Scientist: The target is a bacterial YlxR domain-containing protein: MALPNWYRRCIGCGEGRDKRKMLRIVKNKGQAPELDLQQKKPGRGAYVCPNSQCVMLARKKRGLERSFRCSVDDQIYEKLIQQVSAVENRKS

The starting binder is this nanobody, numbered sequentially along its chain: QVQLQESGGGLVQPGGSLRLSCAASGSTYPPDVMGWYRQDPGKGRELVALISSDGDTLYAGSVKGRFTISRDNAKNTVYLEMSSLKPEDTAVYYCNAFLFLGPFGFEFFWGQGTQVTVSS

A model of the two together, with the target as the first chain:
């Protein structure tokens, strides 16, 4: 019935999974959304699977805008793309 | 199951051009995202370019302006036009397909790779 507190849906693919396996973007009132690599920043969170396809789909669907209910600068999507590309490259 | 067949790799001089193709089979509809990764020996796979079924693209910074990705949804085929090739582009290029399975998941499929060698 109730989902565990650690489950979140990806704003790209819509799949629910462990938030600790996802990238978090945090939004606070009056501040631009920002990447939260440690998942420790206070604020409203949105989550995306750590792959370029899910980030591309999230950008196409305006997933951050939908989640935060505000306009979002494309720079945060570009930062997400750079972050997932670095992770993919390091994992072999 | 989706199968990916790459073609078009080879040996080329610096400044030259190649066109890679990848045909997907075994899918009842076009993959949601197709694209290319590449791998140097001893390193992980690096994103090169992606294209969605409605034509949105994403390029790695190292290839912007030199490579163009396109797709033909009727043929379930993705293409990579590579120009102004550099020795640093030498790698095995892997085709990738991403299929959205609805709200509960997705699958990745990979080709077996095609060698691109840019001689210095």
């Amino acid at each position: 019935m109730a989902l565990p507190n650690w489950y979140r849906r990806c704003i790209g693919c819509g799949e629910g999974r462990d938030k600790r396996k996802m990238l978090r973007i945090v939004k606070n009132k009056g501040q631009a959304p920002e990447l939260d690599l440690q998942q420790k920043k206070p604020g409203r969170g949105a989550y995306v699977c750590p792959n370029s396809q899910c980030v591309m789909l999230a950008r196409k669907k305006r997933g951050l805008e939908r989640s935060f209910r505000c306009s979002v600068d494309d720079q945060i999507y570009e930062k997400l793309i750079q972050q997932v590309s670095a992770v993919e490259n390091r994992k072999s | 199951q989706v199968q990916l067949q790459e073609s078009g790799g080879g040996l080329v001089q610096p400044g030259g051009s190649l066109r890679l193709s990848c045909a997907a089979s075994g899918s009842t509809y076009p993959p949601d995202v197709m694209g290319w990764y590449r791998q140097d020996p001893g390193k992980g796979r690096e994103l090169v370019a992606l294209i969605s079924s409605d034509g949105d693209t994403l390029y790695a910074g190292s290839v912007k302006g030199r490579f163009t990705i396109s797709r033909d949804n009727a043929k379930n085929t993705v293409y990579l036009e590579m120009s102004s090739l550099k020795p640093e582009d030498t790698a095995v290029y892997y085709c990738n397909a991403f299929l959205f399975l609805g709200p509960f998941g997705f699958e990745f499929f990979w080709g077996q790779g095609t060698q691109v060698t840019v001689s210095s």

How does it sit?

Colleague: Mainly against a target helix. Binder Y37 and N96 hydrogen-bond to target Q53, CDR2 covers target M56 and forms a salt bridge with K60, and CDR3 phenylalanines pack around target C13, N51 and C54. All structures and binding outcomes here are computed, not measured. Each variant is compared with the template, the best design so far.

Scientist: Up, down or flat: how do N to T at position 96 and F to L at 108 affect predicted binding?

Colleague: Down. In CDR3, N96 hydrogen-bonds to target Q53, while F108 packs against N51 and Q53. Smaller side chains may not reach, though the variant has no reliable pose to inspect.

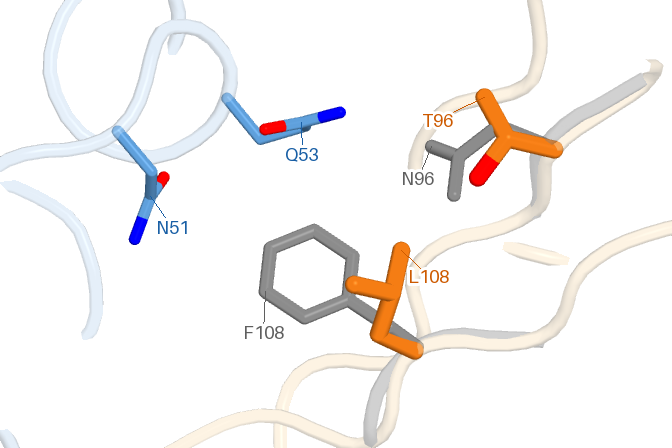
F to L at 108 and N to T at 96, overlaid on the earlier pose near target N51 and Q53, with old side chains gray, new ones orange and target residues blue. Throughout, dashed lines are the polar contacts of just the one model drawn; the text goes by what most predictions agree on, which may be fewer bonds.

Scientist: Would F to Y at 98 with F to W at 104 be a step backward?

Colleague: Yes, predicted binding worsens, and the pose is uncertain. Binder F98 lies against target Q53, C54 and L57, where a hydroxyl may fit poorly. Binder F104 only grazes target E15.

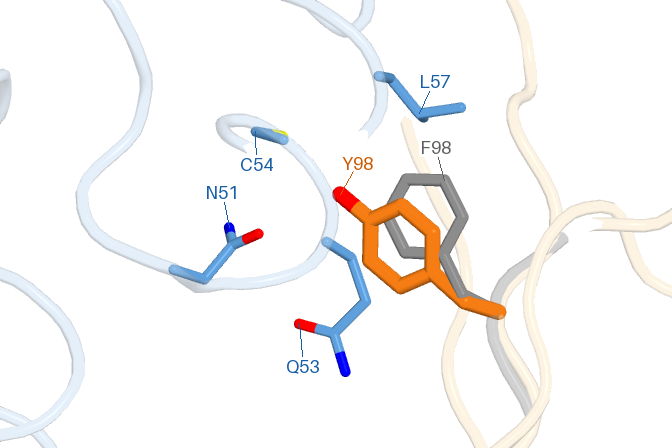
F to Y at 98, overlaid on the earlier pose beside target Q53, C54 and L57.

Scientist: Tell me what S to T at 52 with F to I at 106 does to predicted affinity.

Colleague: Lowers it. Binder S52 skims target M56 and K60, while F106 covers target C13 and C54. Without a dependable pose, I can't blame either mutation.

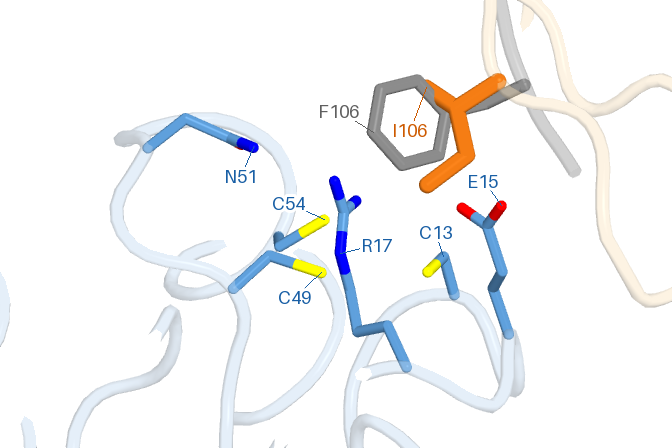
F to I at 106, overlaid on the earlier pose near target C13 and C54.

Scientist: What's S to T at 52 with L to Y at 58 likely to do?

Colleague: It's expected to diminish binding. Binder L58 makes hydrophobic contact with target M56 and I81. Both mutations enlarge CDR2 side chains, but no clear pose shows how they sit.

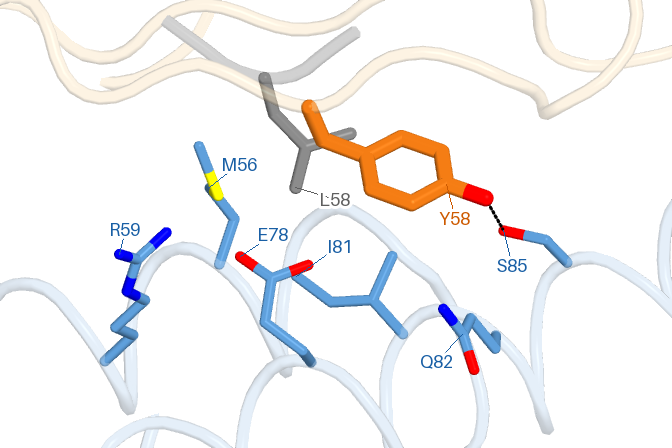
L to Y at 58, near target M56, E78 and I81.

Scientist: Is L to I at 50 with T to Y at 57 bad news?

Colleague: Yes, bad news for predicted binding, with no settled pose. Binder L50 rests on target S52, Q53 and M56, and isoleucine's earlier branch might disturb that fit. Binder T57 only brushes target M56 and R59.

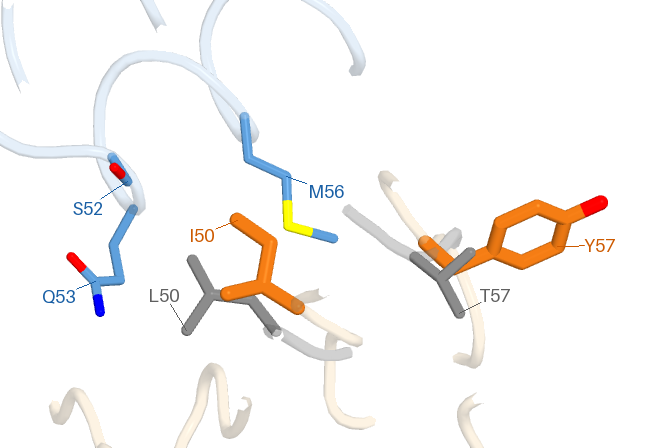
L to I at 50 and T to Y at 57, with target S52, Q53 and M56.

Scientist: Up, down or flat for D to Y at 54 with L to D at 58?

Colleague: Down, in the prediction. The pose is unresolved, but the mutations remove binder D54's salt bridge to target K60 and put a charge where leucine meets hydrophobic target M56 and I81. Either could hurt.

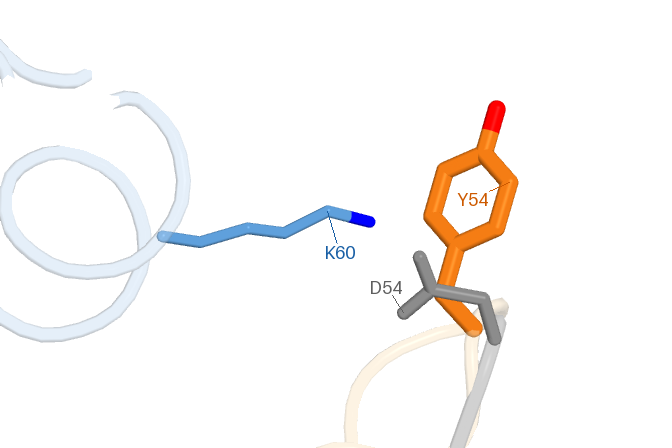
D to Y at 54, overlaid on the earlier pose beside target K60.

Scientist: Would F to L at 98 with F to Y at 106 set the binder back?

Colleague: Yes, modelled binding worsens, without a trustworthy pose. Both original rings touch target C54. With tyrosine and leucine each appearing in a variant predicted to be weaker, position 98 may prefer phenylalanine, though neither mutation comes alone.

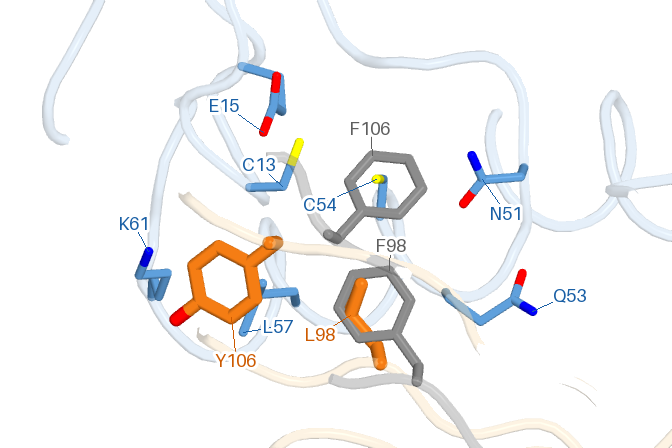
F to L at 98 and F to Y at 106, near target C13, C54 and L57.

Scientist: What do D to Y at 54 and D to S at 56 do to predicted affinity?

Colleague: They lower it and leave the pose uncertain. Binder D56 hardly meets target M56 and K60, so the shared suspect is losing binder D54's salt bridge.

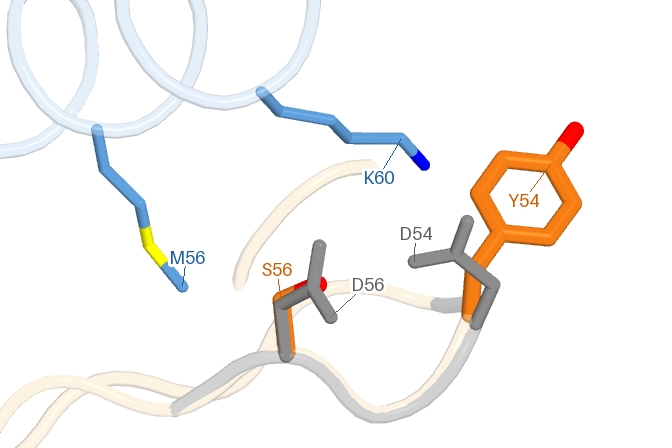
D to Y at 54 and D to S at 56, overlaid on the earlier pose near target M56 and K60.

Scientist: What's the likely effect of G to R at 105 with F to L at 108?

Colleague: Binding is predicted to weaken. Binder G105 borders target E15, but no credible pose shows arginine pairing with it. Losing the ring against target N51 and Q53 may again be costly.

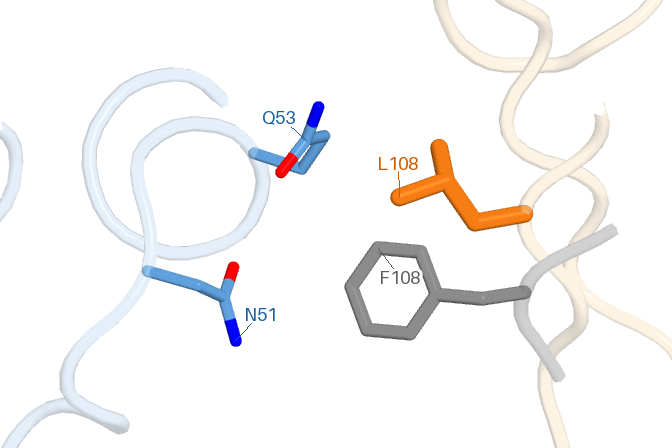
F to L at 108, beside target N51 and Q53.

Scientist: Is V to I at 33 with F to P at 106 bad news?

Colleague: No, it's good news for predicted binding, and this becomes the template. In CDR1, I33 keeps target Q53 and L57 and adds M56. Binder P106 keeps target C13 and trades C54 for E15, while binder F98 also loses C54. Proline may stiffen CDR3 helpfully, which could explain why isoleucine and tyrosine fare differently there.

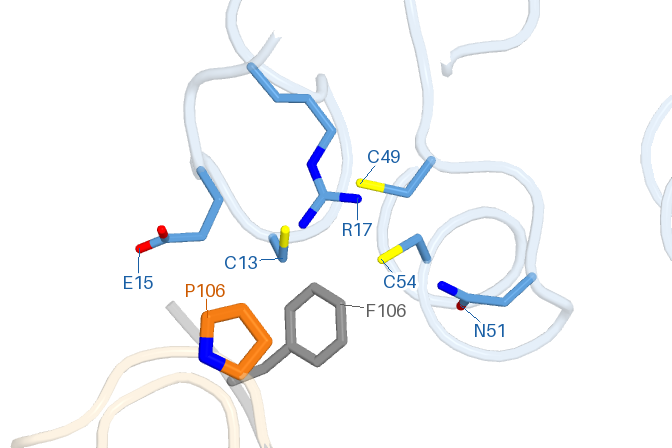
F to P at 106, near target C13, E15 and C54.

Scientist: On this template, up, down or flat for S to T at 52 with L to Y at 58?

Colleague: Sharply down, as predicted binding goes. The original residues still face target M56, K60 and I81, and this pair again yields no convincing pose to explain the drop.

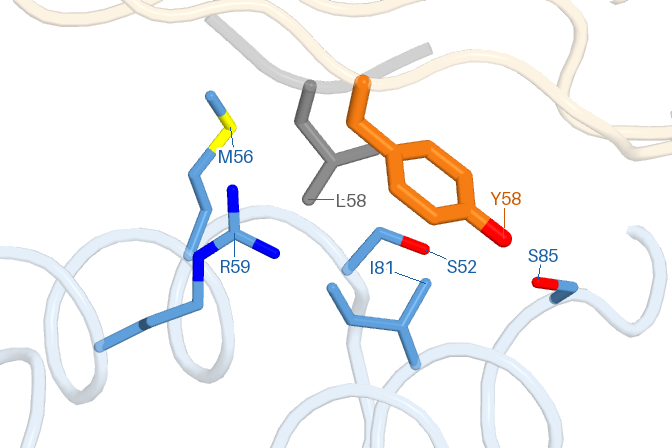
L to Y at 58, near target M56, I81 and S85.

Scientist: Would D to I at 56 with L to Y at 58 be a step backward?

Colleague: No, a large predicted step forward, and our new template. Where aspartate barely makes contact, binder I56 packs on target M56, R59 and K60, whose long side chains offer nonpolar surface. Binder Y58 keeps target M56 and I81 and adds E78. In the framework, L47 gains target S85 and K64 forms a salt bridge with target E78, though Y37 loses a hydrogen bond to target E88. Tyrosine's value seems to depend on its neighbours.

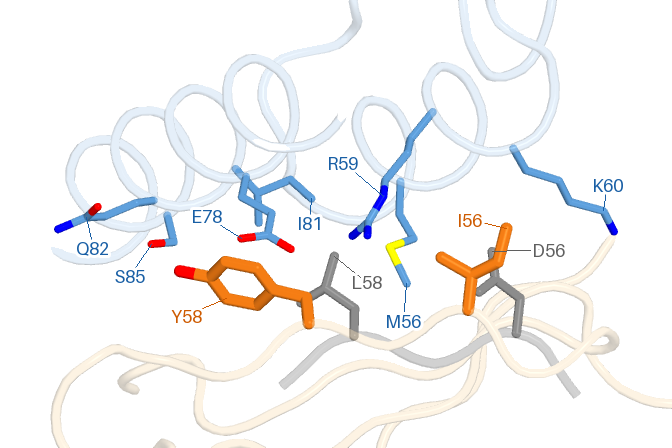
D to I at 56 and L to Y at 58, with target M56, R59, K60, E78 and I81.

Scientist: Tell me what G to L at 105 with F to R at 108 does to predicted affinity.

Colleague: Lowers it greatly, leaving no reliable pose. Leucine could restrict the loop beside target E15, and arginine replaces the ring on target N51 and Q53 with a flexible, charged chain.

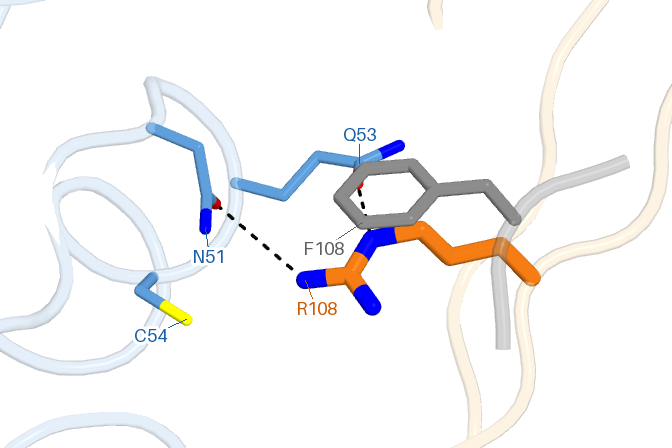
F to R at 108, near target N51, Q53 and C54.

Scientist: What's S to T at 52 with F to V at 100 likely to do?

Colleague: It's expected to enhance binding, so both enter the template. Binder T52 packs on target K60, where serine only grazes M56. Binder V100 retains target C13, suggesting no ring is needed, while binder I33 and I56 lose target M56. Threonine now coexists with binder Y58, perhaps because position 56 has changed.

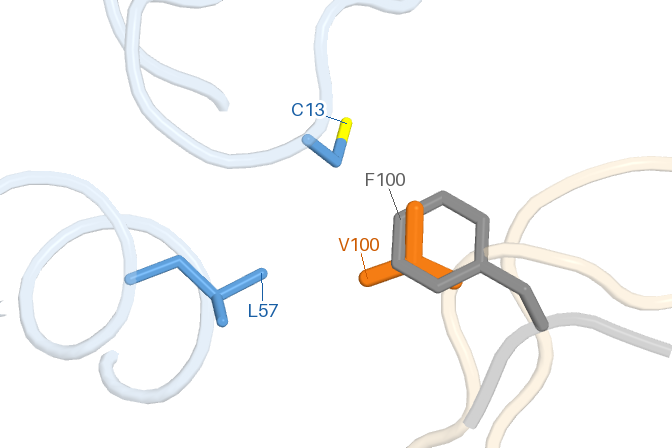
F to V at 100, with target C13 and L57.

Scientist: Is Y to L at 58 with F to Y at 108 bad news?

Colleague: Yes, very bad news for predicted binding. Binder Y108 hydrogen-bonds to target N51 and keeps Q53, and binder I33 regains target M56. But binder L58 loses target E78, while binder L47, T52 and I56 lose target S85, K60 and R59, respectively. Tyrosine at 58 may brace that whole side, though either mutation could be responsible.

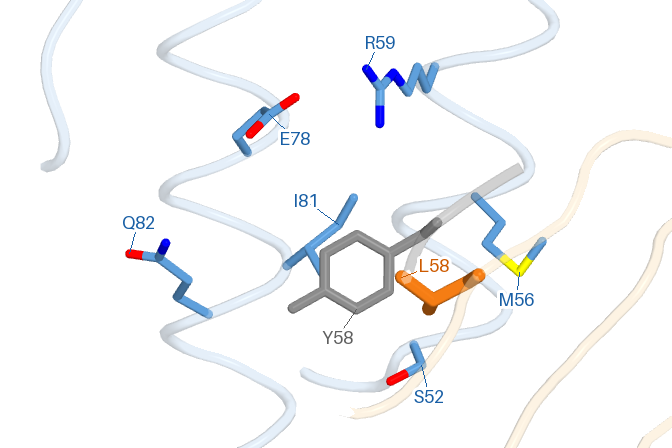
Y to L at 58, near target M56, E78 and I81.

Scientist: Up, down or flat for S to G at 53 with T to F at 57?

Colleague: Predicted flat, so the template stays. Binder position 53 loses its hydrogen bond to target K60, apparently at little cost. Binder position 57 bonds to target R59 through its backbone, which phenylalanine preserves.

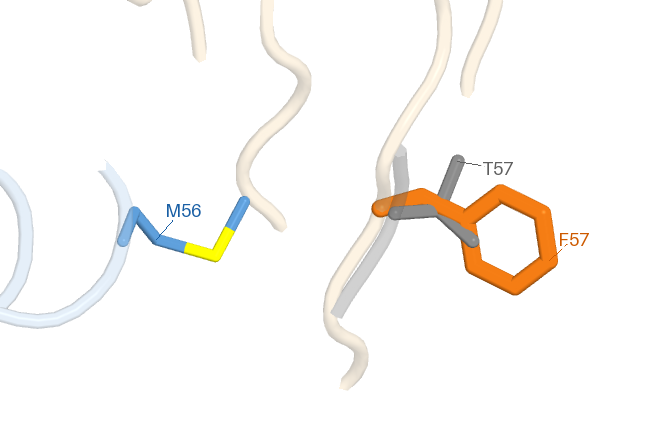
T to F at 57, near target M56.

Scientist: Would I to V at 33 with L to I at 101 be a step backward?

Colleague: No, more like standing still in the prediction, and the template stays. Binder V33 keeps target Q53 and L57, neither residue at 101 makes steady contact, and binder T52 shifts from target K60 to M56. That hints that the earlier gain owes more to proline at 106 than to isoleucine at 33.

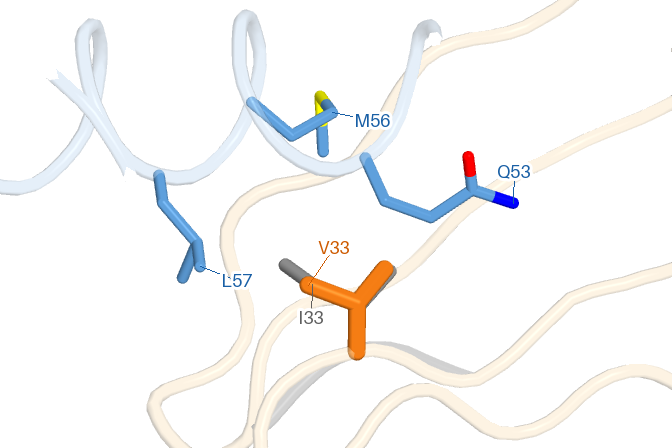
I to V at 33, beside target Q53, M56 and L57.

Scientist: Which design comes out best, and what does this target want?

Colleague: The one carrying I33, T52, I56, Y58, V100 and P106, with a confident modelled interface and far better predicted binding than the start: QVQLQESGGGLVQPGGSLRLSCAASGSTYPPDIMGWYRQDPGKGRELVALITSDGITYYAGSVKGRFTISRDNAKNTVYLEMSSLKPEDTAVYYCNAFLVLGPFGPEFFWGQGTQVTVSS

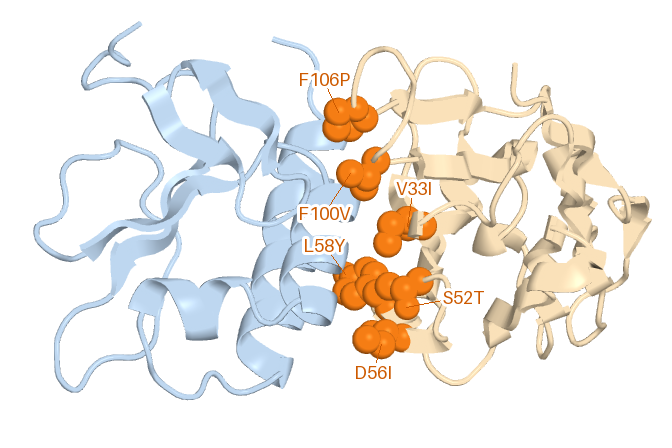
The final complex, with the target pale blue, the binder pale orange and side chains that differ from the start as orange spheres.

Colleague: The predictions favor surrounding target Q53 with hydrogen-bonding partners, binder Y37 and N96, plus phenylalanines at 98 and 108 and valine or isoleucine at 33. Along target M56, R59, K60 and I81, they favor binder L50, T52, I56 and Y58 together, with binder K64 pairing with target E78. Near target C13, compact binder V100 and P106 suit, while position 57 looks tolerant.

They argue against replacing those two phenylalanines, putting tyrosine at 54 or aspartate at 58, or enlarging binder G105. Because the mutations come in pairs, each preference remains an inference.